Designing a minibinder against a YbaK domain

This site on the YbaK/aminoacyl-tRNA synthetase-associated domain-containing protein poses a mixed chemical problem. Aromatic and aliphatic side chains lie among arginines, lysines and exposed backbone groups, so a binder has to cover greasy surface without stranding polar groups away from water. All structures and binding effects described here are computed, and none has been measured.

Target sequence: MPGNGTYERLISLLDSTATAYELIDHEPEGTTETVSALRGHPVSEAAKCLVLMVKIDRRVTRHVLAVVPGDRRVDLDAIRTLFAARYVGFCDAATAERLARAVPGTVLPFSFDPALELVADPDVVARPCLYFNAARLDRSLAMSGADYARLAEPRVERIAGPRSD

Starting minibinder, 70 residues: MDREVLDRIIAVYEDAIQDQLSFAEFEQRAADAFNSFTSKEQKDLMIEVLYYFKDDKELVDVLLKLYKAQ

The binder's helix 1 runs past target Y87, F90 and R73, while helix 3 and the following loop face target M53, R58 and R86. Each mutant is compared with the parent, meaning the best design so far, and all swaps are in the binder.

1. Q to G at position 20 comes out behind in the prediction. This loop glutamine rests against target T31 and hydrogen bonds to the backbone of T32. Glycine removes the side chain and loosens the loop, either of which could hurt, but the mutant cannot be placed reliably on the target. The starting design remains the parent.

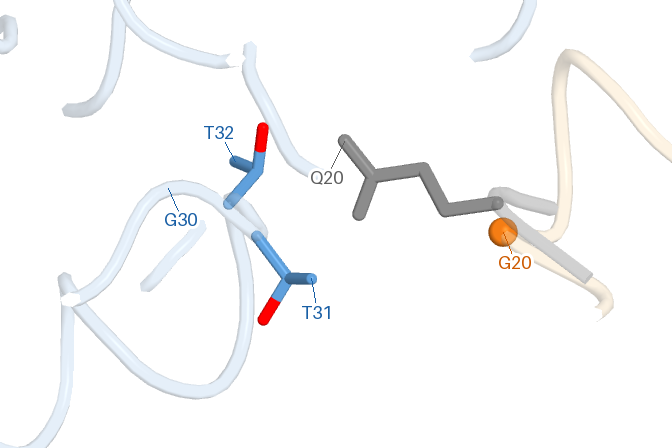
Q to G at position 20, laid onto the parent's pose, with the old side chain gray, the new residue orange and target G30, T31 and T32 blue. Throughout, dashed lines are the polar contacts of just the one model drawn; the text counts only contacts that most of the models share.

2. With I to V at position 17, the modelled interface improves. Both side chains reach from helix 1 to target F90, so valine keeps the contact with one carbon fewer. Elsewhere, binder Y52 loses its hydrogen bond and packing with target R86. The smaller residue may fit more easily, though the contacts do not explain the gain. V17 is carried forward.

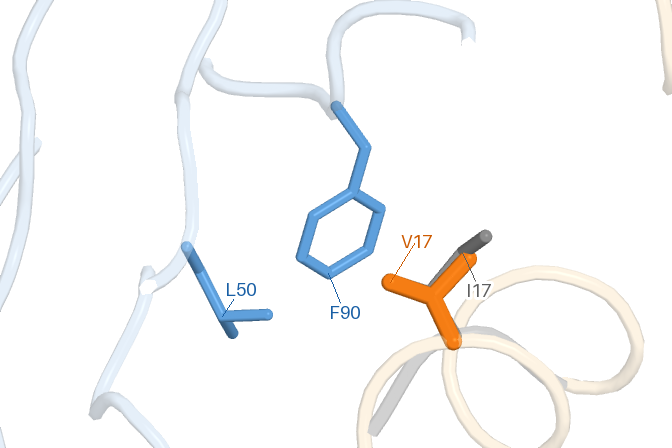
I to V at position 17, beside target L50 and F90.

3. D to E at position 55 puts the mutant behind in the prediction. The parent's loop aspartate lies against target M53. Glutamate keeps the charge and adds a methylene, which suggests that length or loop geometry matters, but its contacts are too uncertain to read. D55 stays.

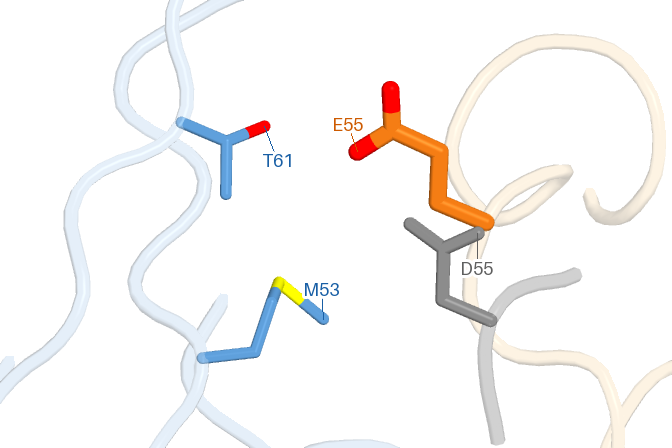
D to E at position 55, near target M53 and T61.

4. On swapping Q to M at position 18, the modelled interface deteriorates sharply. This helix 1 glutamine touches target R73 and F90 and hydrogen bonds to the backbone of V74, while its own backbone bonds to target K48. Methionine has similar reach but no amide, so it probably forfeits the V74 bond. No dependable binding mode emerges, and Q18 is kept.

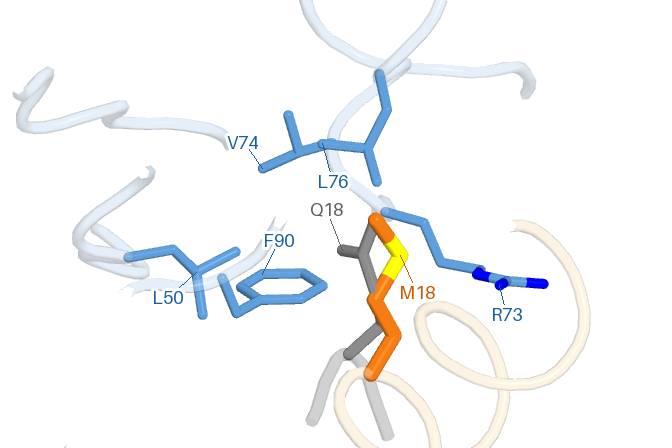
Q to M at position 18, among target L50, R73, V74 and F90.

5. Q to Y at position 20 comes out far behind in the prediction. In the parent, glutamine contacts target T31 and hydrogen bonds with T32, including its backbone. A rigid ring may be unable to reproduce that polar fit, although the mutant's placement is unresolved. The swap is dropped.

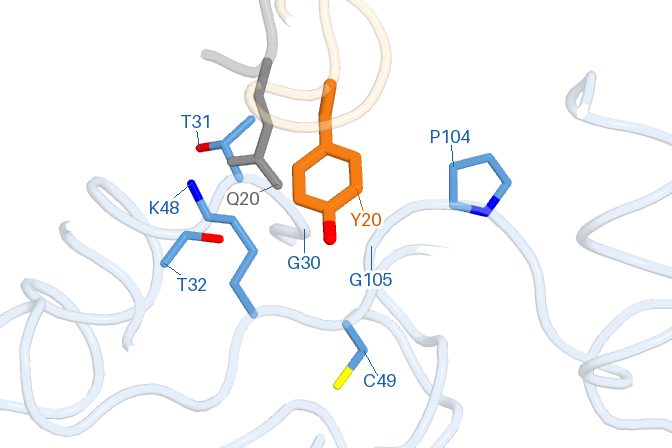
Q to Y at position 20, with target T31, T32, K48 and P104.

6. Y to R at position 13 improves the modelled interface greatly. Arginine, like tyrosine, leans from helix 1 onto target F90, and a cation against an aromatic ring can be favorable. Binder L6 and I10 gain contact with target Y87, and binder E14 gains a salt bridge to target R73. Meanwhile, binder E14 and Q18 leave F90, and Q18 loses its bond to target K48. The benefit may come from the whole helix settling differently. This mutant becomes the parent.

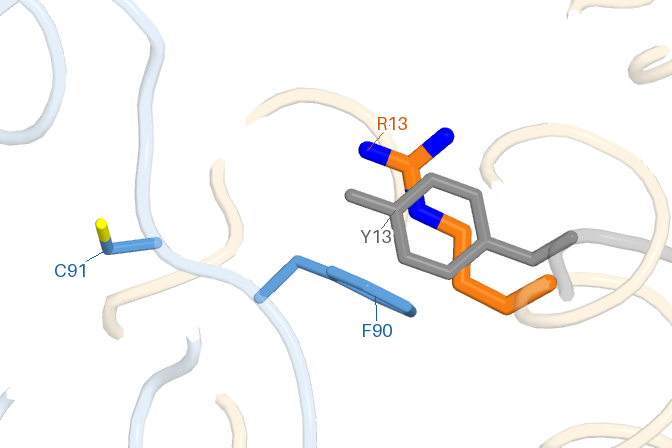
Y to R at position 13, next to target F90 and C91.

7. The mutant with Q to W at position 18 falls far behind in the prediction. Glutamine now nestles among target L50, R73 and V74, still bonded to the V74 backbone. An indole is probably too bulky to take its place, and the model finds no convincing arrangement for the complex. The parent is unchanged.

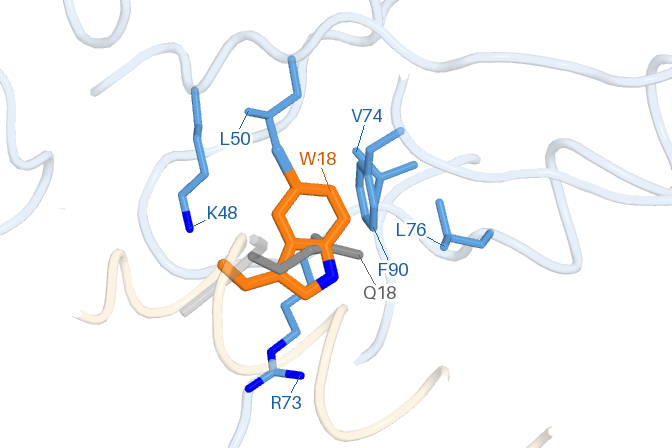
Q to W at position 18, among target K48, L50, R73 and V74.

8. L to M at position 6 and E to S at position 14 together come out ahead in the prediction. Both sit in helix 1. Methionine preserves leucine's contact with target Y87, while serine trades glutamate's salt bridge to target R73 and contact with L76 for a hydrogen bond to R73. Binder R3 also reaches target Y87 and the R86 backbone, despite nearing the positive R80. Neither swap is tested alone, so the credit cannot be divided. Both are carried forward.

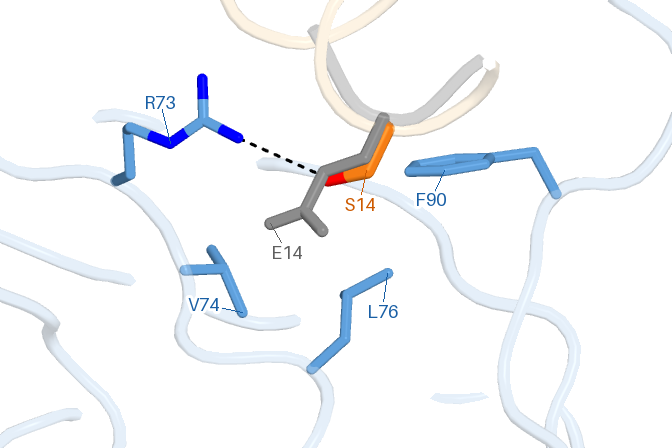
E to S at position 14, with target R73, V74, L76 and F90.

9. With S to E at position 14 and Y to E at position 52, the modelled interface deteriorates badly. E14 touches target L76 and F90 in place of serine's bond to R73. In helix 3, Y52 lies across target K55, D57, R58, R86 and Y87; glutamate keeps the backbone bond to K55 but exchanges that packing for salt bridges to R58 and R86. Exposed ion pairs may not repay the lost ring, though either swap could be responsible. Neither is kept.

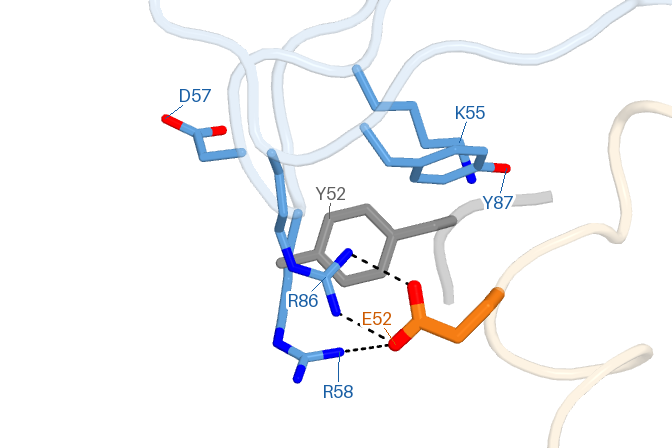
Y to E at position 52, facing target K55, D57, R58, R86 and Y87.

10. R to M at position 3 plus Q to R at position 18 lands far behind in the prediction. Early in helix 1, methionine only grazes target R86 and Y87, where arginine had a hydrogen bond and packing. R18 loses the bond to target V74, touches F90 and brings positive charge close to R73. The binder shifts, and its S14 and D15 let go of R73. Repulsion is a plausible cause, but the swaps are not separated. Both are dropped.

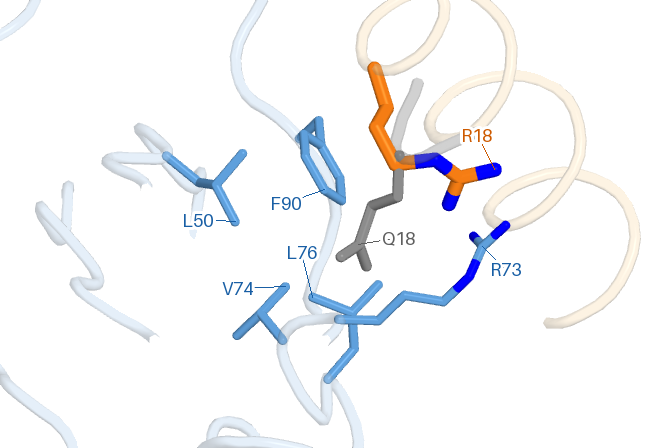
Q to R at position 18, near target L50, R73, V74 and F90.

11. Q to N at position 18 makes the modelled interface deteriorate steeply. Asparagine still bonds to the target V74 backbone and touches R73, and its own backbone bonds to target K48. However, packing against L50 and V74 disappears, as does the bond from binder S14 to R73. An amide alone seems insufficient without glutamine's length. Q18 stays.

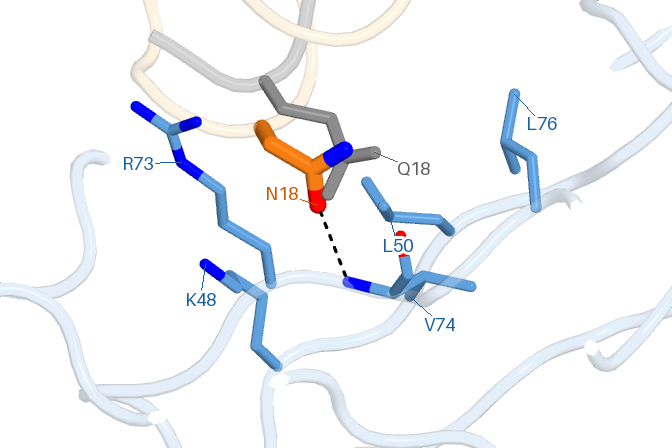
Q to N at position 18, with target K48, L50, R73 and V74.

12. K to H at position 57 comes out about level in the prediction. The helix 4 lysine forms a salt bridge with target D92, which histidine merely brushes. That ion pair appears to contribute little, perhaps because water competes for it. The parent retains K57.

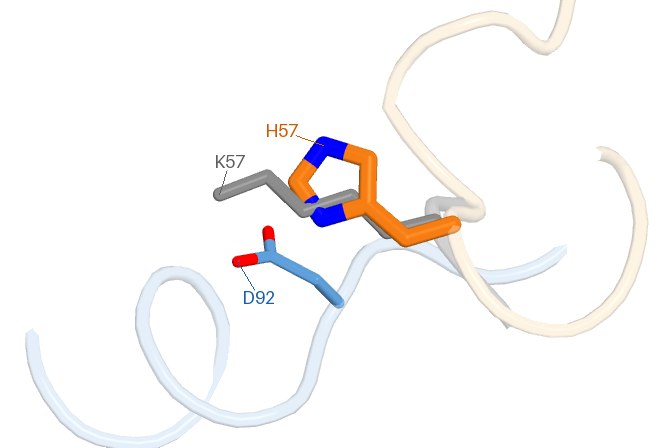
K to H at position 57, opposite target D92.

13. After D to W at position 15, the modelled interface deteriorates. Tryptophan lies against target R73 in place of the helix 1 aspartate's salt bridge, and binder S14 loses its bond to the same arginine. Binder F53 gains contact with target G89, but this apparently does not offset the lost polar pairing. D15 is kept.

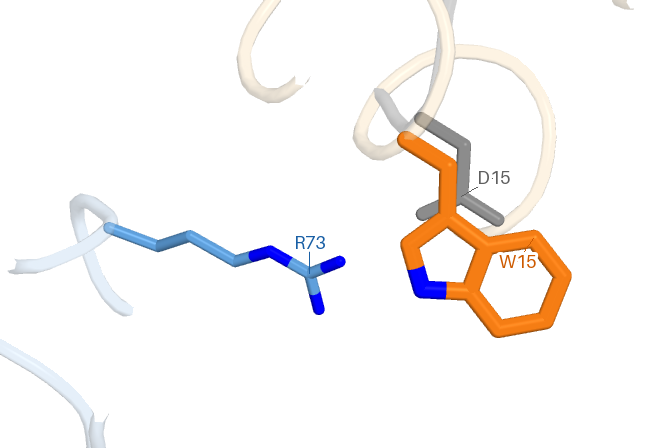
D to W at position 15, beside target R73.

14. F to W at position 53 leaves the modelled interface about as good as before. The larger ring keeps this loop residue's contacts with target M53 and Y87 and adds K55, V88 and G89. Other contacts reshuffle: binder D55 gains a salt bridge to target K55, for example, while binder R3 and R13 leave target Y87 and F90, respectively. Gains and losses may cancel, and F53 stays.

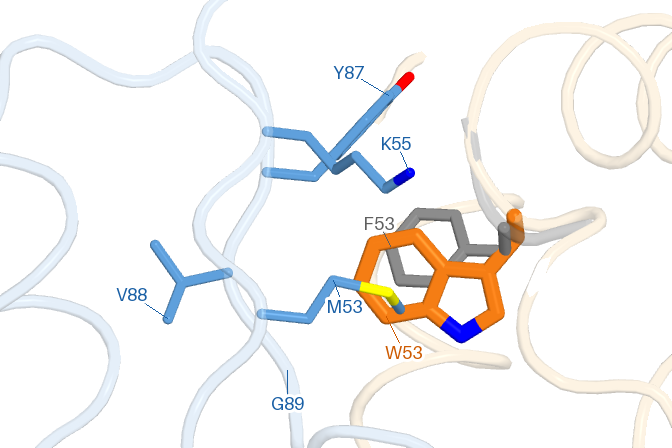
F to W at position 53, with target M53, K55, Y87, V88 and G89.

15. I to Y at position 10 finishes far behind in the prediction. Either helix 1 residue contacts target Y87, but with tyrosine, binder R3 loses its hold on Y87 and the target R86 backbone, and binder E48 loses its salt bridge to target R58. The extra bulk may push these neighbors out of position. I10 is retained.

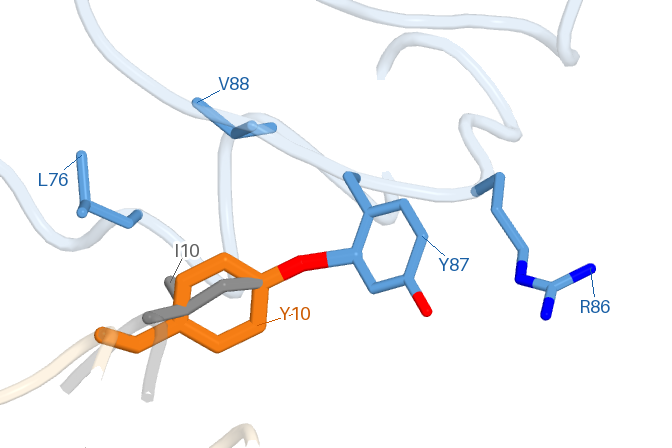
I to Y at position 10, near target L76, R86, Y87 and V88.

16. With M to Y at position 6, the modelled interface deteriorates severely. Tyrosine maintains the contact with target Y87 and adds a hydrogen bond to the V88 backbone. Binder R3, however, leaves target R86 and Y87 and pairs with D77. The ring may disturb the start of helix 1, though the contacts alone do not explain so large a drop. M6 stays.

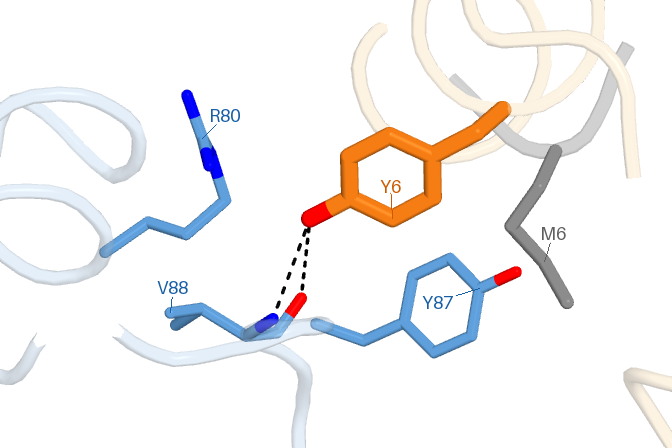
M to Y at position 6, alongside target R80, Y87 and V88.

17. I to W at position 10 with D to M at position 56 comes out far behind in the prediction. In the parent, I10 meets target Y87 and the loop residue D56 meets target F90. The mutant has no trustworthy placement. Crowding at position 10 would agree with the tyrosine result, but losing the aspartate could also matter. Neither swap is kept.

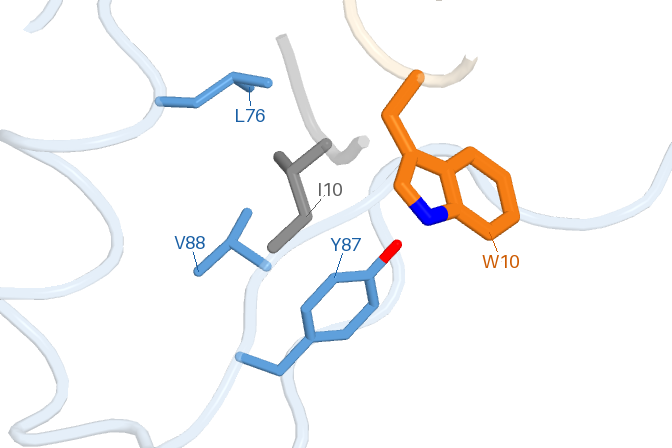
I to W at position 10, with target L76, Y87 and V88.

The best design overall is mutant 8, which carries M6, R13, S14 and V17. It comes out far ahead of the start in the prediction, and its interface is modelled with confidence.

Final sequence: MDREVMDRIIAVRSDAVQDQLSFAEFEQRAADAFNSFTSKEQKDLMIEVLYYFKDDKELVDVLLKLYKAQ

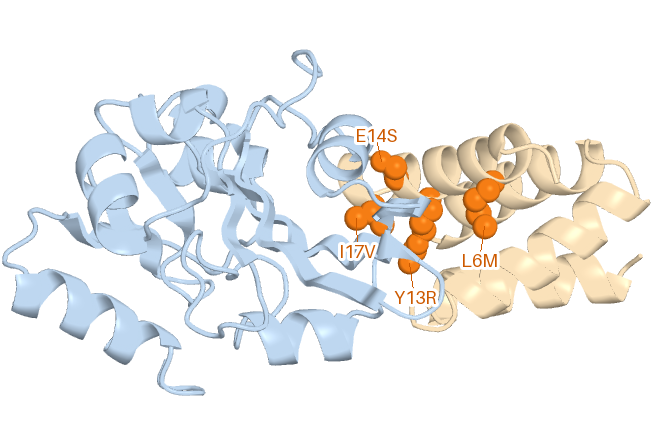
The final complex, with the target pale blue, the binder pale orange and side chains that differ from the start as orange spheres.

For this target, the predictions most clearly favor glutamine at binder position 18, where it reaches the target V74 backbone while fitting against L50 and R73. Around target R73 they favor polar and acidic partners: D15 does better than tryptophan, with S14 and the untested D19 alongside it. Against target F90, they prefer binder R13 and the compact V17. Against target Y87, they favor aliphatic side chains at positions 6 and 10, although the advantage of M6 over leucine is seen only together with S14.

On the other side of the interface, the favored design keeps aromatics at positions 52 and 53 and a short aspartate at 55. There is some latitude for tryptophan at 53 and histidine at 57. The predictions argue against replacing Q18, putting glycine or tyrosine in place of Q20, or adding large rings at positions 6 and 10, even when a ring offers a new hydrogen bond.